The binder covers two helices and their adjoining loops on a helix-turn-helix DNA binding domain protein from Caudoviricetes. One helix lies near the target's N terminus and mixes charged and nonpolar side chains. The other runs into a loop with exposed backbone and a tyrosine. The structures and binding effects described here are all computed, and none has been measured.

Target sequence: MATAQHDLIEAKLPSGVTLRAFVAQRRRRGAGWRSIANELNDATGVYTSHTTLRRWFGSSEPKAVTDMNRAVSA

The binder is an antibody Fv with heavy (HC) and light (LC) chains, each numbered sequentially instead of by an antibody scheme.

Starting design: VH: QVKLVESGGGVVQPGRSLRLSCEASGFTIDADLMHWVRQAPGKGLEWVAVILGKKDKKYYADSVKGRFTISRDNSKNTVFMQMDSLRAEDTAVYYCHRLYYGGGYYADYWGQGTLVTVSS VL: DIQMTQSPSTLSASVGDRVTITCRASQFIGNSVAWYQQKPGKAPKLLIYKASNLHSGVPSRFSGSGSETHFTLTISSLQPDDVATYYCQEINSVSWTFGQGTKVEIK

Folding the sequences together gives this model.
Amino acid sequence: MATAQHDLIEAKLPSGVTLRAFVAQRRRRGAGWRSIANELNDATGVYTSHTTLRRWFGSSEPKAVTDMNRAVSA
Amino acid sequence: QVKLVESGGGVVQPGRSLRLSCEASGFTIDADLMHWVRQAPGKGLEWVAVILGKKDKKYYADSVKGRFTISRDNSKNTVFMQMDSLRAEDTAVYYCHRLYYGGGYYADYWGQGTLVTVSS
Amino acid sequence: DIQMTQSPSTLSASVGDRVTITCRASQFIGNSVAWYQQKPGKAPKLLIYKASNLHSGVPSRFSGSGSETHFTLTISSLQPDDVATYYCQEINSVSWTFGQGTKVEIK
Repeated sequence: MATAQHDLIEAKLPSGVTLRAFVAQRRRRGAGWRSIANELNDATGVYTSHTTLRRWFGSSEPKAVTDMNRAVSA
Repeated sequence: QVKLVESGGGVVQPGRSLRLSCEASGFTIDADLMHWVRQAPGKGLEWVAVILGKKDKKYYADSVKGRFTISRDNSKNTVFMQMDSLRAEDTAVYYCHRLYYGGGYYADYWGQGTLVTVSS
Repeated sequence: DIQMTQSPSTLSASVGDRVTITCRASQFIGNSVAWYQQKPGKAPKLLIYKASNLHSGVPSRFSGSGSETHFTLTISSLQPDDVATYYCQEINSVSWTFGQGTKVEIK
């Protein structure tokens, strides 16, 4: 699911940091999608909505991660 | 200090080609975004192309797609723009531009510009 | 692509006047807006980044505000050195679209 927006955000992350890794690391620690969107904006200067991030990465998460994060964000 | 210097502009007939160069100093281009921005005489700024970091992904304005190619040579710390099938509406000053954002800090660098004139 | 609609196209004011320039984005872009000043024969110069942050070395009479789709650049007290053309730019897409520009003149 690489788009021009995805490529721009990833290019503005520190060298060696992929957008997927940035998101996955924070999701494993229980961060919500809005929190990650805000951190990403602060890190890159590029706005991405939490619904866009969830659309890009939410369907590929392991079920264990998804269940843990649903309980935290409820 | 960061410095960008464009070269390769000139006067050419429609349908001909030119190659612009942007030599960078004070930073390494292989990890950074580099843009070309143009300005027709008496007109506003128009974004033309970008090359993204180490992955060399490239994006173009619709007005130049298929005719212009951005590239880089890391050994020369230089970004290029090959401009083929030039048209009168491509007449502009072409700027090399770097807008860095990191750690809440922005840095803005522009070259002096190189003039491209396309006329018959 | 994101369109940036800037107004007015030309603005004439007296020294000391408060000047406001607006820019509207065609979609939500958060605070991903930069403002530039350009004088004739020169490359543009960054004034404001992330909608409201003053770039280093820019006089404090310049300020920016807004978010989402509506952004403003304000000069609190216009000075002769501020005669220039001003541009907003979205930095939220790969195209980095500029507004059409606002030429500021002294009456």

At the start, HC Lys55 and Lys57 form salt bridges with target Glu10 and Asp7, respectively. HC Leu33, Leu52 and Tyr59 and LC Val94 lie against that same N-terminal helix. HC Tyr101 covers target Asp42 through Gly45, while LC Ser32 and Asn92 hydrogen-bond to the backbone of the target loop.

## Trial 1: HC position 59

HC p.Tyr59Leu is predicted to weaken binding. In CDR-H2, Tyr59 rests against target Ala4 and Asp7 and hydrogen-bonds to the aspartate. The leucine variant cannot be placed reliably on the target, so its contacts are unknown. Leucine lacks both the ring and the hydroxyl, which probably matter beside this acidic residue. The starting design is kept.

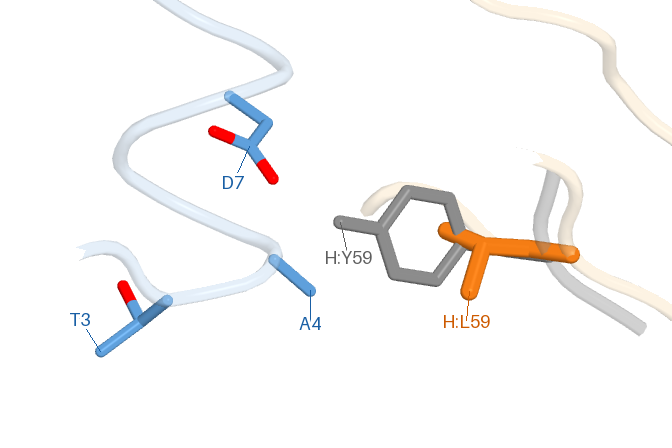
HC p.Tyr59Leu near target Thr3, Ala4 and Asp7, with the old side chain gray, the new one orange and target residues blue. Throughout, dashed lines are the polar contacts of just the one model drawn; the discussion ignores those that don't recur across predictions.

## Trial 2: LC position 30

With LC p.Gly30Lys, predicted affinity is higher. The CDR-L1 glycine only grazes target Tyr47, whereas lysine lies against it, plausibly using its long hydrocarbon stem. Elsewhere, HC Lys54 gains hydrogen bonds to the backbone of target Glu10, Leu13 and Pro14, so the benefit may not be wholly local. This variant becomes the best design so far.

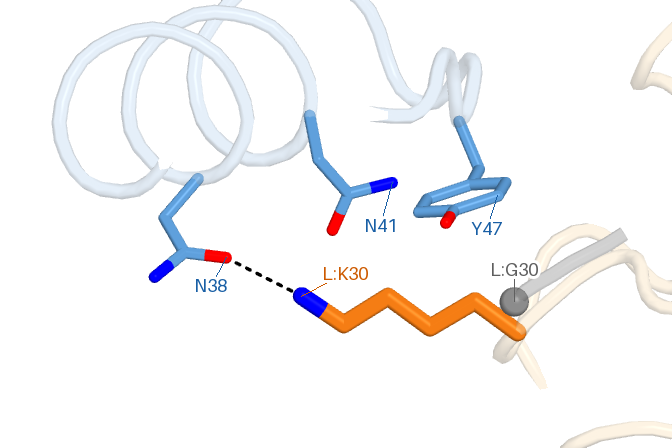
LC p.Gly30Lys with target Asn38, Asn41 and Tyr47.

## Trial 3: LC position 31

LC p.Asn31Tyr leaves predicted affinity about the same. Asparagine has only slight contact with target Asn41, while tyrosine packs against it and hydrogen-bonds to target Asp42. The contacts do not explain why this brings no gain, and Asn31 stays.

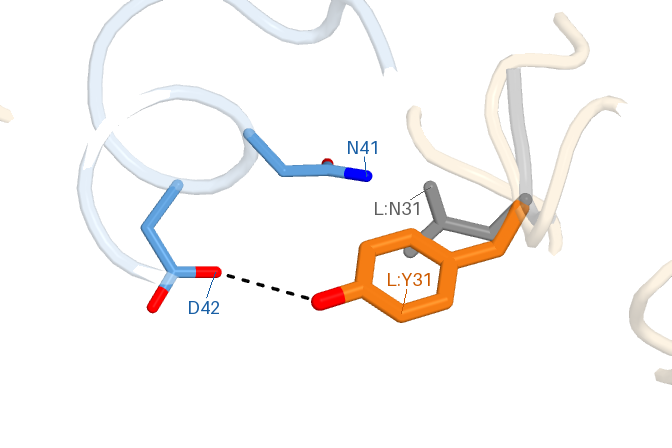
LC p.Asn31Tyr beside target Asn41 and Asp42.

## Trial 4: HC position 100 and LC position 32

Together, HC p.Tyr100Arg and LC p.Ser32Asn are predicted to stabilize the complex. Neither residue at HC 100, in CDR-H3, holds a consistent contact with the target here. At LC 32, serine's hydrogen bond to the target Gly45 backbone gives way to one with target Asn41, perhaps because the amide reaches farther. HC Leu52 also gains packing on target Leu8, while HC Lys54 loses a bond to the target Val17 backbone. Neither mutation can be credited alone, and both carry forward.

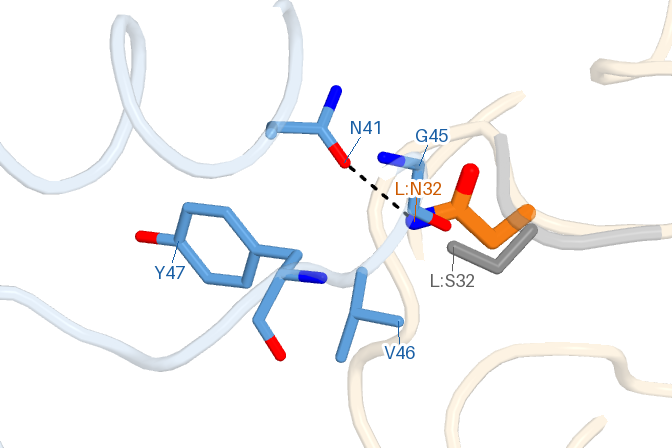
LC p.Ser32Asn with target Asn41, Gly45, Val46 and Tyr47.

## Trial 5: HC position 101 and LC position 91

Pairing HC p.Tyr101Phe with LC p.Ile91Tyr has little predicted effect on binding. Tyr101 spans target Asp42 through Gly45 and hydrogen-bonds to the Asp42 backbone. Phenylalanine, lacking the hydroxyl, keeps only the packing on Thr44 and Gly45. In CDR-L3, Tyr91 settles on target Gly45, which isoleucine scarcely reaches, and LC Asn32 now packs there too. Gains and losses may cancel, and the pair is not kept.

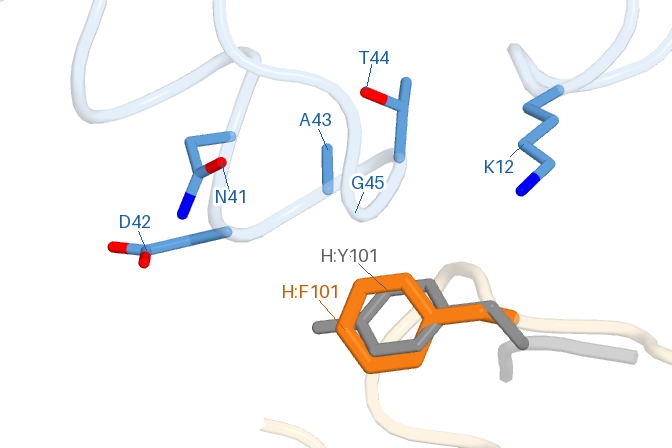
HC p.Tyr101Phe with target Lys12 and Asn41 through Gly45.

## Trial 6: HC position 106 and LC position 30

The combination of HC p.Tyr106Trp and LC p.Lys30Tyr is expected to hurt binding. In the best design so far, HC Tyr106 hydrogen-bonds to the target Gly45 backbone, and LC Lys30 to target Asn38. Trp106 makes no lasting contact, and Tyr30 retains lysine's packing on target Asn41 and Tyr47 without its hydrogen bond. HC Tyr101 also loses its hold on target Asp42, Ala43 and Thr44. Either mutation could be responsible, and both are dropped.

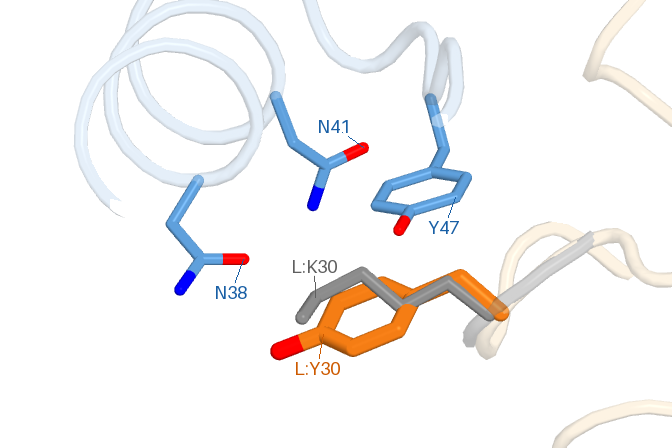
LC p.Lys30Tyr near target Asn38, Asn41 and Tyr47.

## Trial 7: LC position 28

Predicted binding is essentially unchanged by LC p.Phe28Tyr. Either ring sits against target Tyr47, and the added hydroxyl finds no hydrogen-bond partner on the target. The shared ring seems sufficient for this CDR-L1 contact, so Phe28 remains.

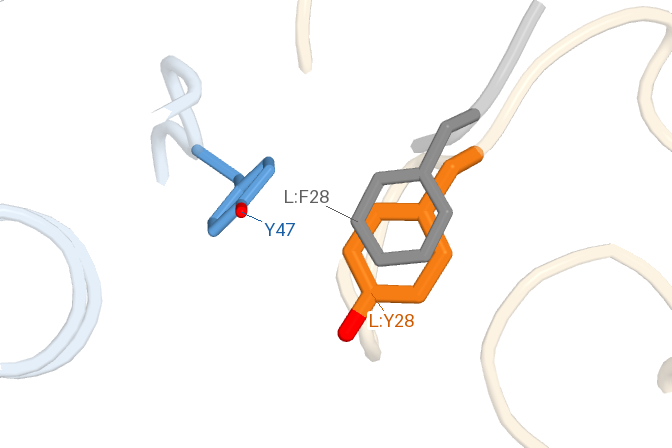
LC p.Phe28Tyr next to target Tyr47.

## Trial 8: LC positions 93 and 94

With LC p.Ser93Gly and p.Val94Ala, predicted affinity is much lower. Ser93 only brushes target Gln5 and Leu8, but Val94 packs against target Ala4 and Leu8. The variant has no dependable modelled position on the target. Alanine may leave that nonpolar patch underfilled, and glycine may loosen CDR-L3, but the effects cannot be separated. Neither is kept.

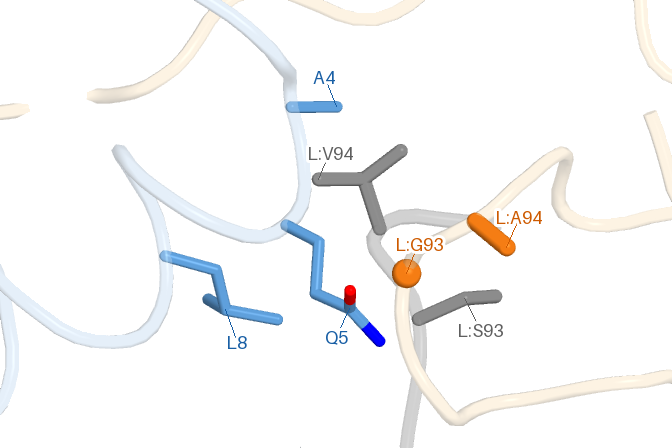
LC p.Ser93Gly and p.Val94Ala with target Ala4, Gln5 and Leu8.

## Trial 9: HC position 101 and LC position 96

HC p.Tyr101Phe, this time with LC p.Trp96Ala, is predicted to strengthen binding. Both positions lose contact. Phe101 gives up tyrosine's bond to target Asp42 and only skims Thr44 and Gly45, while Ala96 lacks tryptophan's slight contact with target Lys12.

The gains appear elsewhere in CDR-H3. HC Arg100 hydrogen-bonds to the target Lys12 backbone, and HC Gly103 pairs backbone to backbone with target Asp42 and Ala43. Removing bulk may let the loop settle differently, although neither mutation is tested alone. Both enter the best design so far.

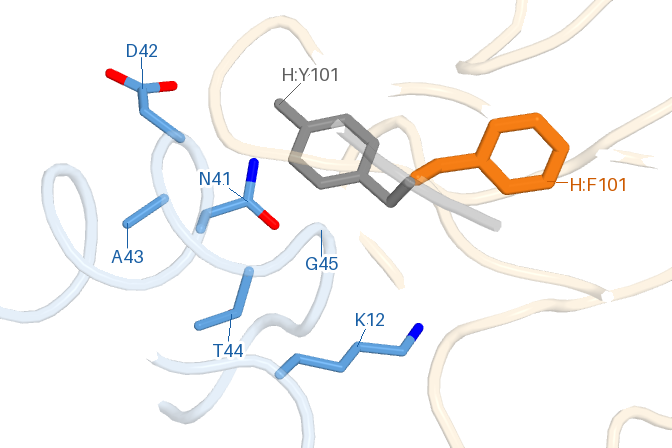
HC p.Tyr101Phe alongside target Lys12 and Asn41 through Gly45.

## Trial 10: LC position 93

LC p.Ser93Thr is expected to be about neutral for binding. Like serine, threonine makes only glancing contact with target Gln5 and Leu8, so its extra methyl group appears to add little. Ser93 is retained.

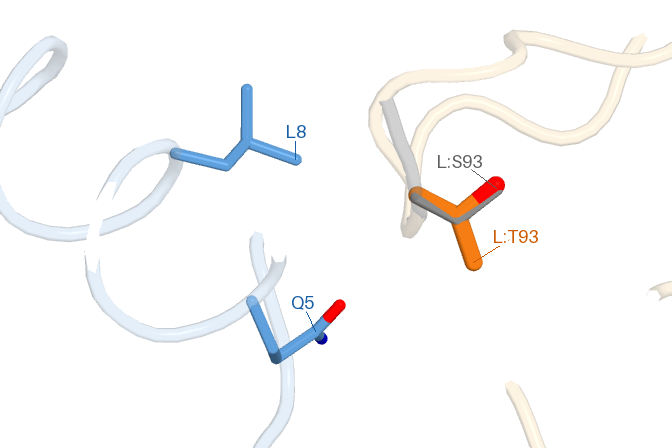
LC p.Ser93Thr beside target Gln5 and Leu8.

## Trial 11: HC position 102 and LC position 94

Introducing HC p.Gly102Trp and LC p.Val94Trp is predicted to destabilize the complex greatly. Gly102 lightly touches target Asp42 through Gly45, whereas Trp102 finds no stable contact. Trp94 keeps valine's packing on target Ala4 but loses Leu8. HC Phe101 gains packing on target Ala43 and Thr44, yet the hydrogen bonds from HC Arg100 and Gly103 disappear. One or both large rings probably disturb the fit, and the pair is discarded.

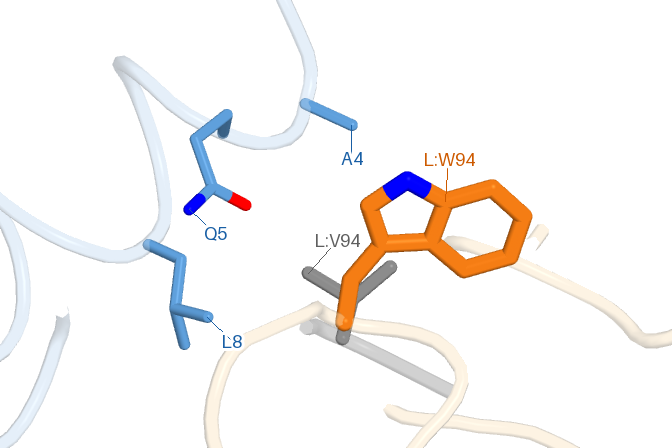
LC p.Val94Trp with target Ala4, Gln5 and Leu8.

## Trial 12: LC position 92

Predicted affinity is far lower with LC p.Asn92Ile. Asn92 links both parts of the target site, bonding through its own backbone to Gln5 and through its side chain to the Tyr47 backbone. Isoleucine preserves the packing on target Val46 and Tyr47 but loses these bonds, and LC Asn32 loses a bond to the target Gly45 backbone. Packing alone apparently cannot replace this polar network, so Asn92 stays.

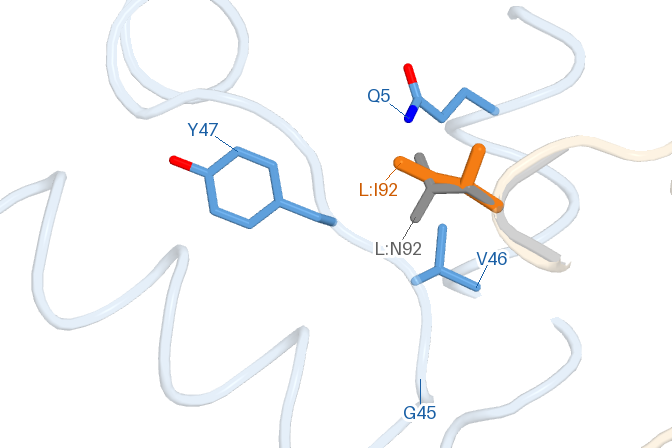
LC p.Asn92Ile among target Gln5, Gly45, Val46 and Tyr47.

## Trial 13: LC positions 92 and 93

LC p.Asn92Tyr with p.Ser93Lys is expected to hurt binding severely. The mutations replace the amide that bonds to target Tyr47 and the small serine beside target Gln5 and Leu8. No trustworthy arrangement of the complex emerges, so new contacts cannot be assigned. The result fits a need for asparagine at LC 92, though lysine may contribute. Both are set aside.

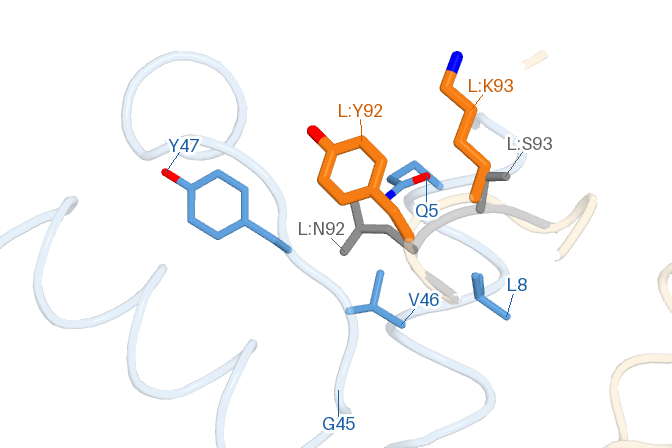
LC p.Asn92Tyr and p.Ser93Lys with target Gln5, Leu8, Gly45, Val46 and Tyr47.

## Trial 14: HC position 52

HC p.Leu52Trp is predicted to weaken binding. Tryptophan covers the same target residues as leucine, namely Asp7, Leu8 and Ala11, while HC Leu33 loses its packing on Ala11. The larger ring may crowd this part of CDR-H2 without reaching anything new. Leu52 remains.

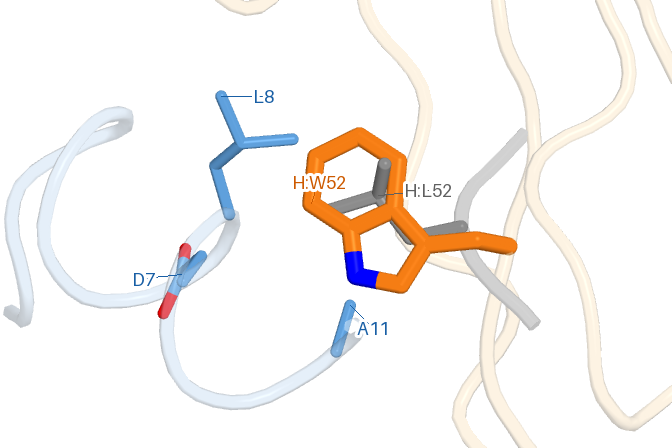
HC p.Leu52Trp against target Asp7, Leu8 and Ala11.

## Trial 15: LC positions 91 and 93

Combining LC p.Ile91Tyr and p.Ser93Thr is expected to help binding. Isoleucine only grazes target Lys12, Gly45 and Val46, whereas tyrosine packs on Gly45, where the absence of a side chain leaves room for a ring. LC Asn32 gains packing there too, although HC Leu33 loses target Ala11. Thr93, like serine, hardly contacts target Gln5 and Leu8.

Because p.Ser93Thr alone is about neutral on this same design, Tyr91 is the likelier source of the gain. It may depend on its surroundings, since the pair containing it in trial 5 brings no predicted benefit. Both mutations are kept.

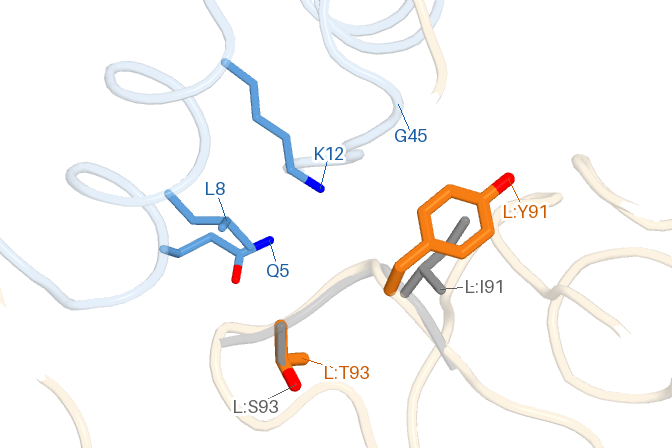
LC p.Ile91Tyr and p.Ser93Thr with target Gln5, Leu8, Lys12 and Gly45.

## The final design

The design from trial 15 is the best overall, with much higher predicted affinity than the start and a confidently modelled interface. It carries HC p.Tyr100Arg and p.Tyr101Phe, and LC p.Gly30Lys, p.Ser32Asn, p.Ile91Tyr, p.Ser93Thr and p.Trp96Ala.

Final design: VH: QVKLVESGGGVVQPGRSLRLSCEASGFTIDADLMHWVRQAPGKGLEWVAVILGKKDKKYYADSVKGRFTISRDNSKNTVFMQMDSLRAEDTAVYYCHRLRFGGGYYADYWGQGTLVTVSS VL: DIQMTQSPSTLSASVGDRVTITCRASQFIKNNVAWYQQKPGKAPKLLIYKASNLHSGVPSRFSGSGSETHFTLTISSLQPDDVATYYCQEYNTVSATFGQGTKVEIK

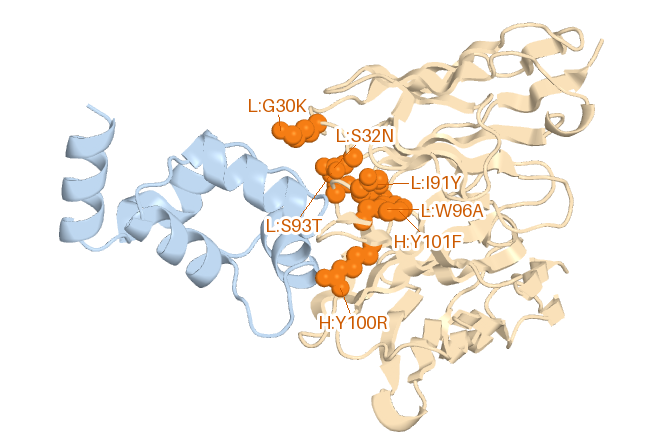
The final complex, with the target pale blue, the binder pale orange and side chains that differ from the start as orange spheres.

## What the target wants from a binder

Along the target's N-terminal helix, the predictions favor tyrosine at HC 59 beside Asp7 and medium-sized nonpolar side chains, HC Leu52 and LC Val94, against Ala4, Leu8 and Ala11. HC Lys55 and Lys57 complement target Glu10 and Asp7, though neither is tested by mutation.

Around the second helix and its loop, they favor hydrogen bonds supported by packing. LC Asn92 bridges target Gln5 and Tyr47, LC Lys30 reaches Asn38 and Tyr47, and LC Asn32 bonds to Asn41 and Gly45. Either phenylalanine or tyrosine serves at LC 28, and tyrosine at LC 91 covers target Gly45. HC Arg100, Phe101 and Gly103 bond to the target backbone in a design where HC 102 and LC 96 are both small.

The predictions argue against replacing LC Asn92, putting leucine at HC 59 or enlarging HC 52 to tryptophan. On the evidence of paired mutations only, they also disfavor shrinking LC 93 and 94 together, tyrosine at LC 30, and tryptophan at HC 102, HC 106 or LC 94.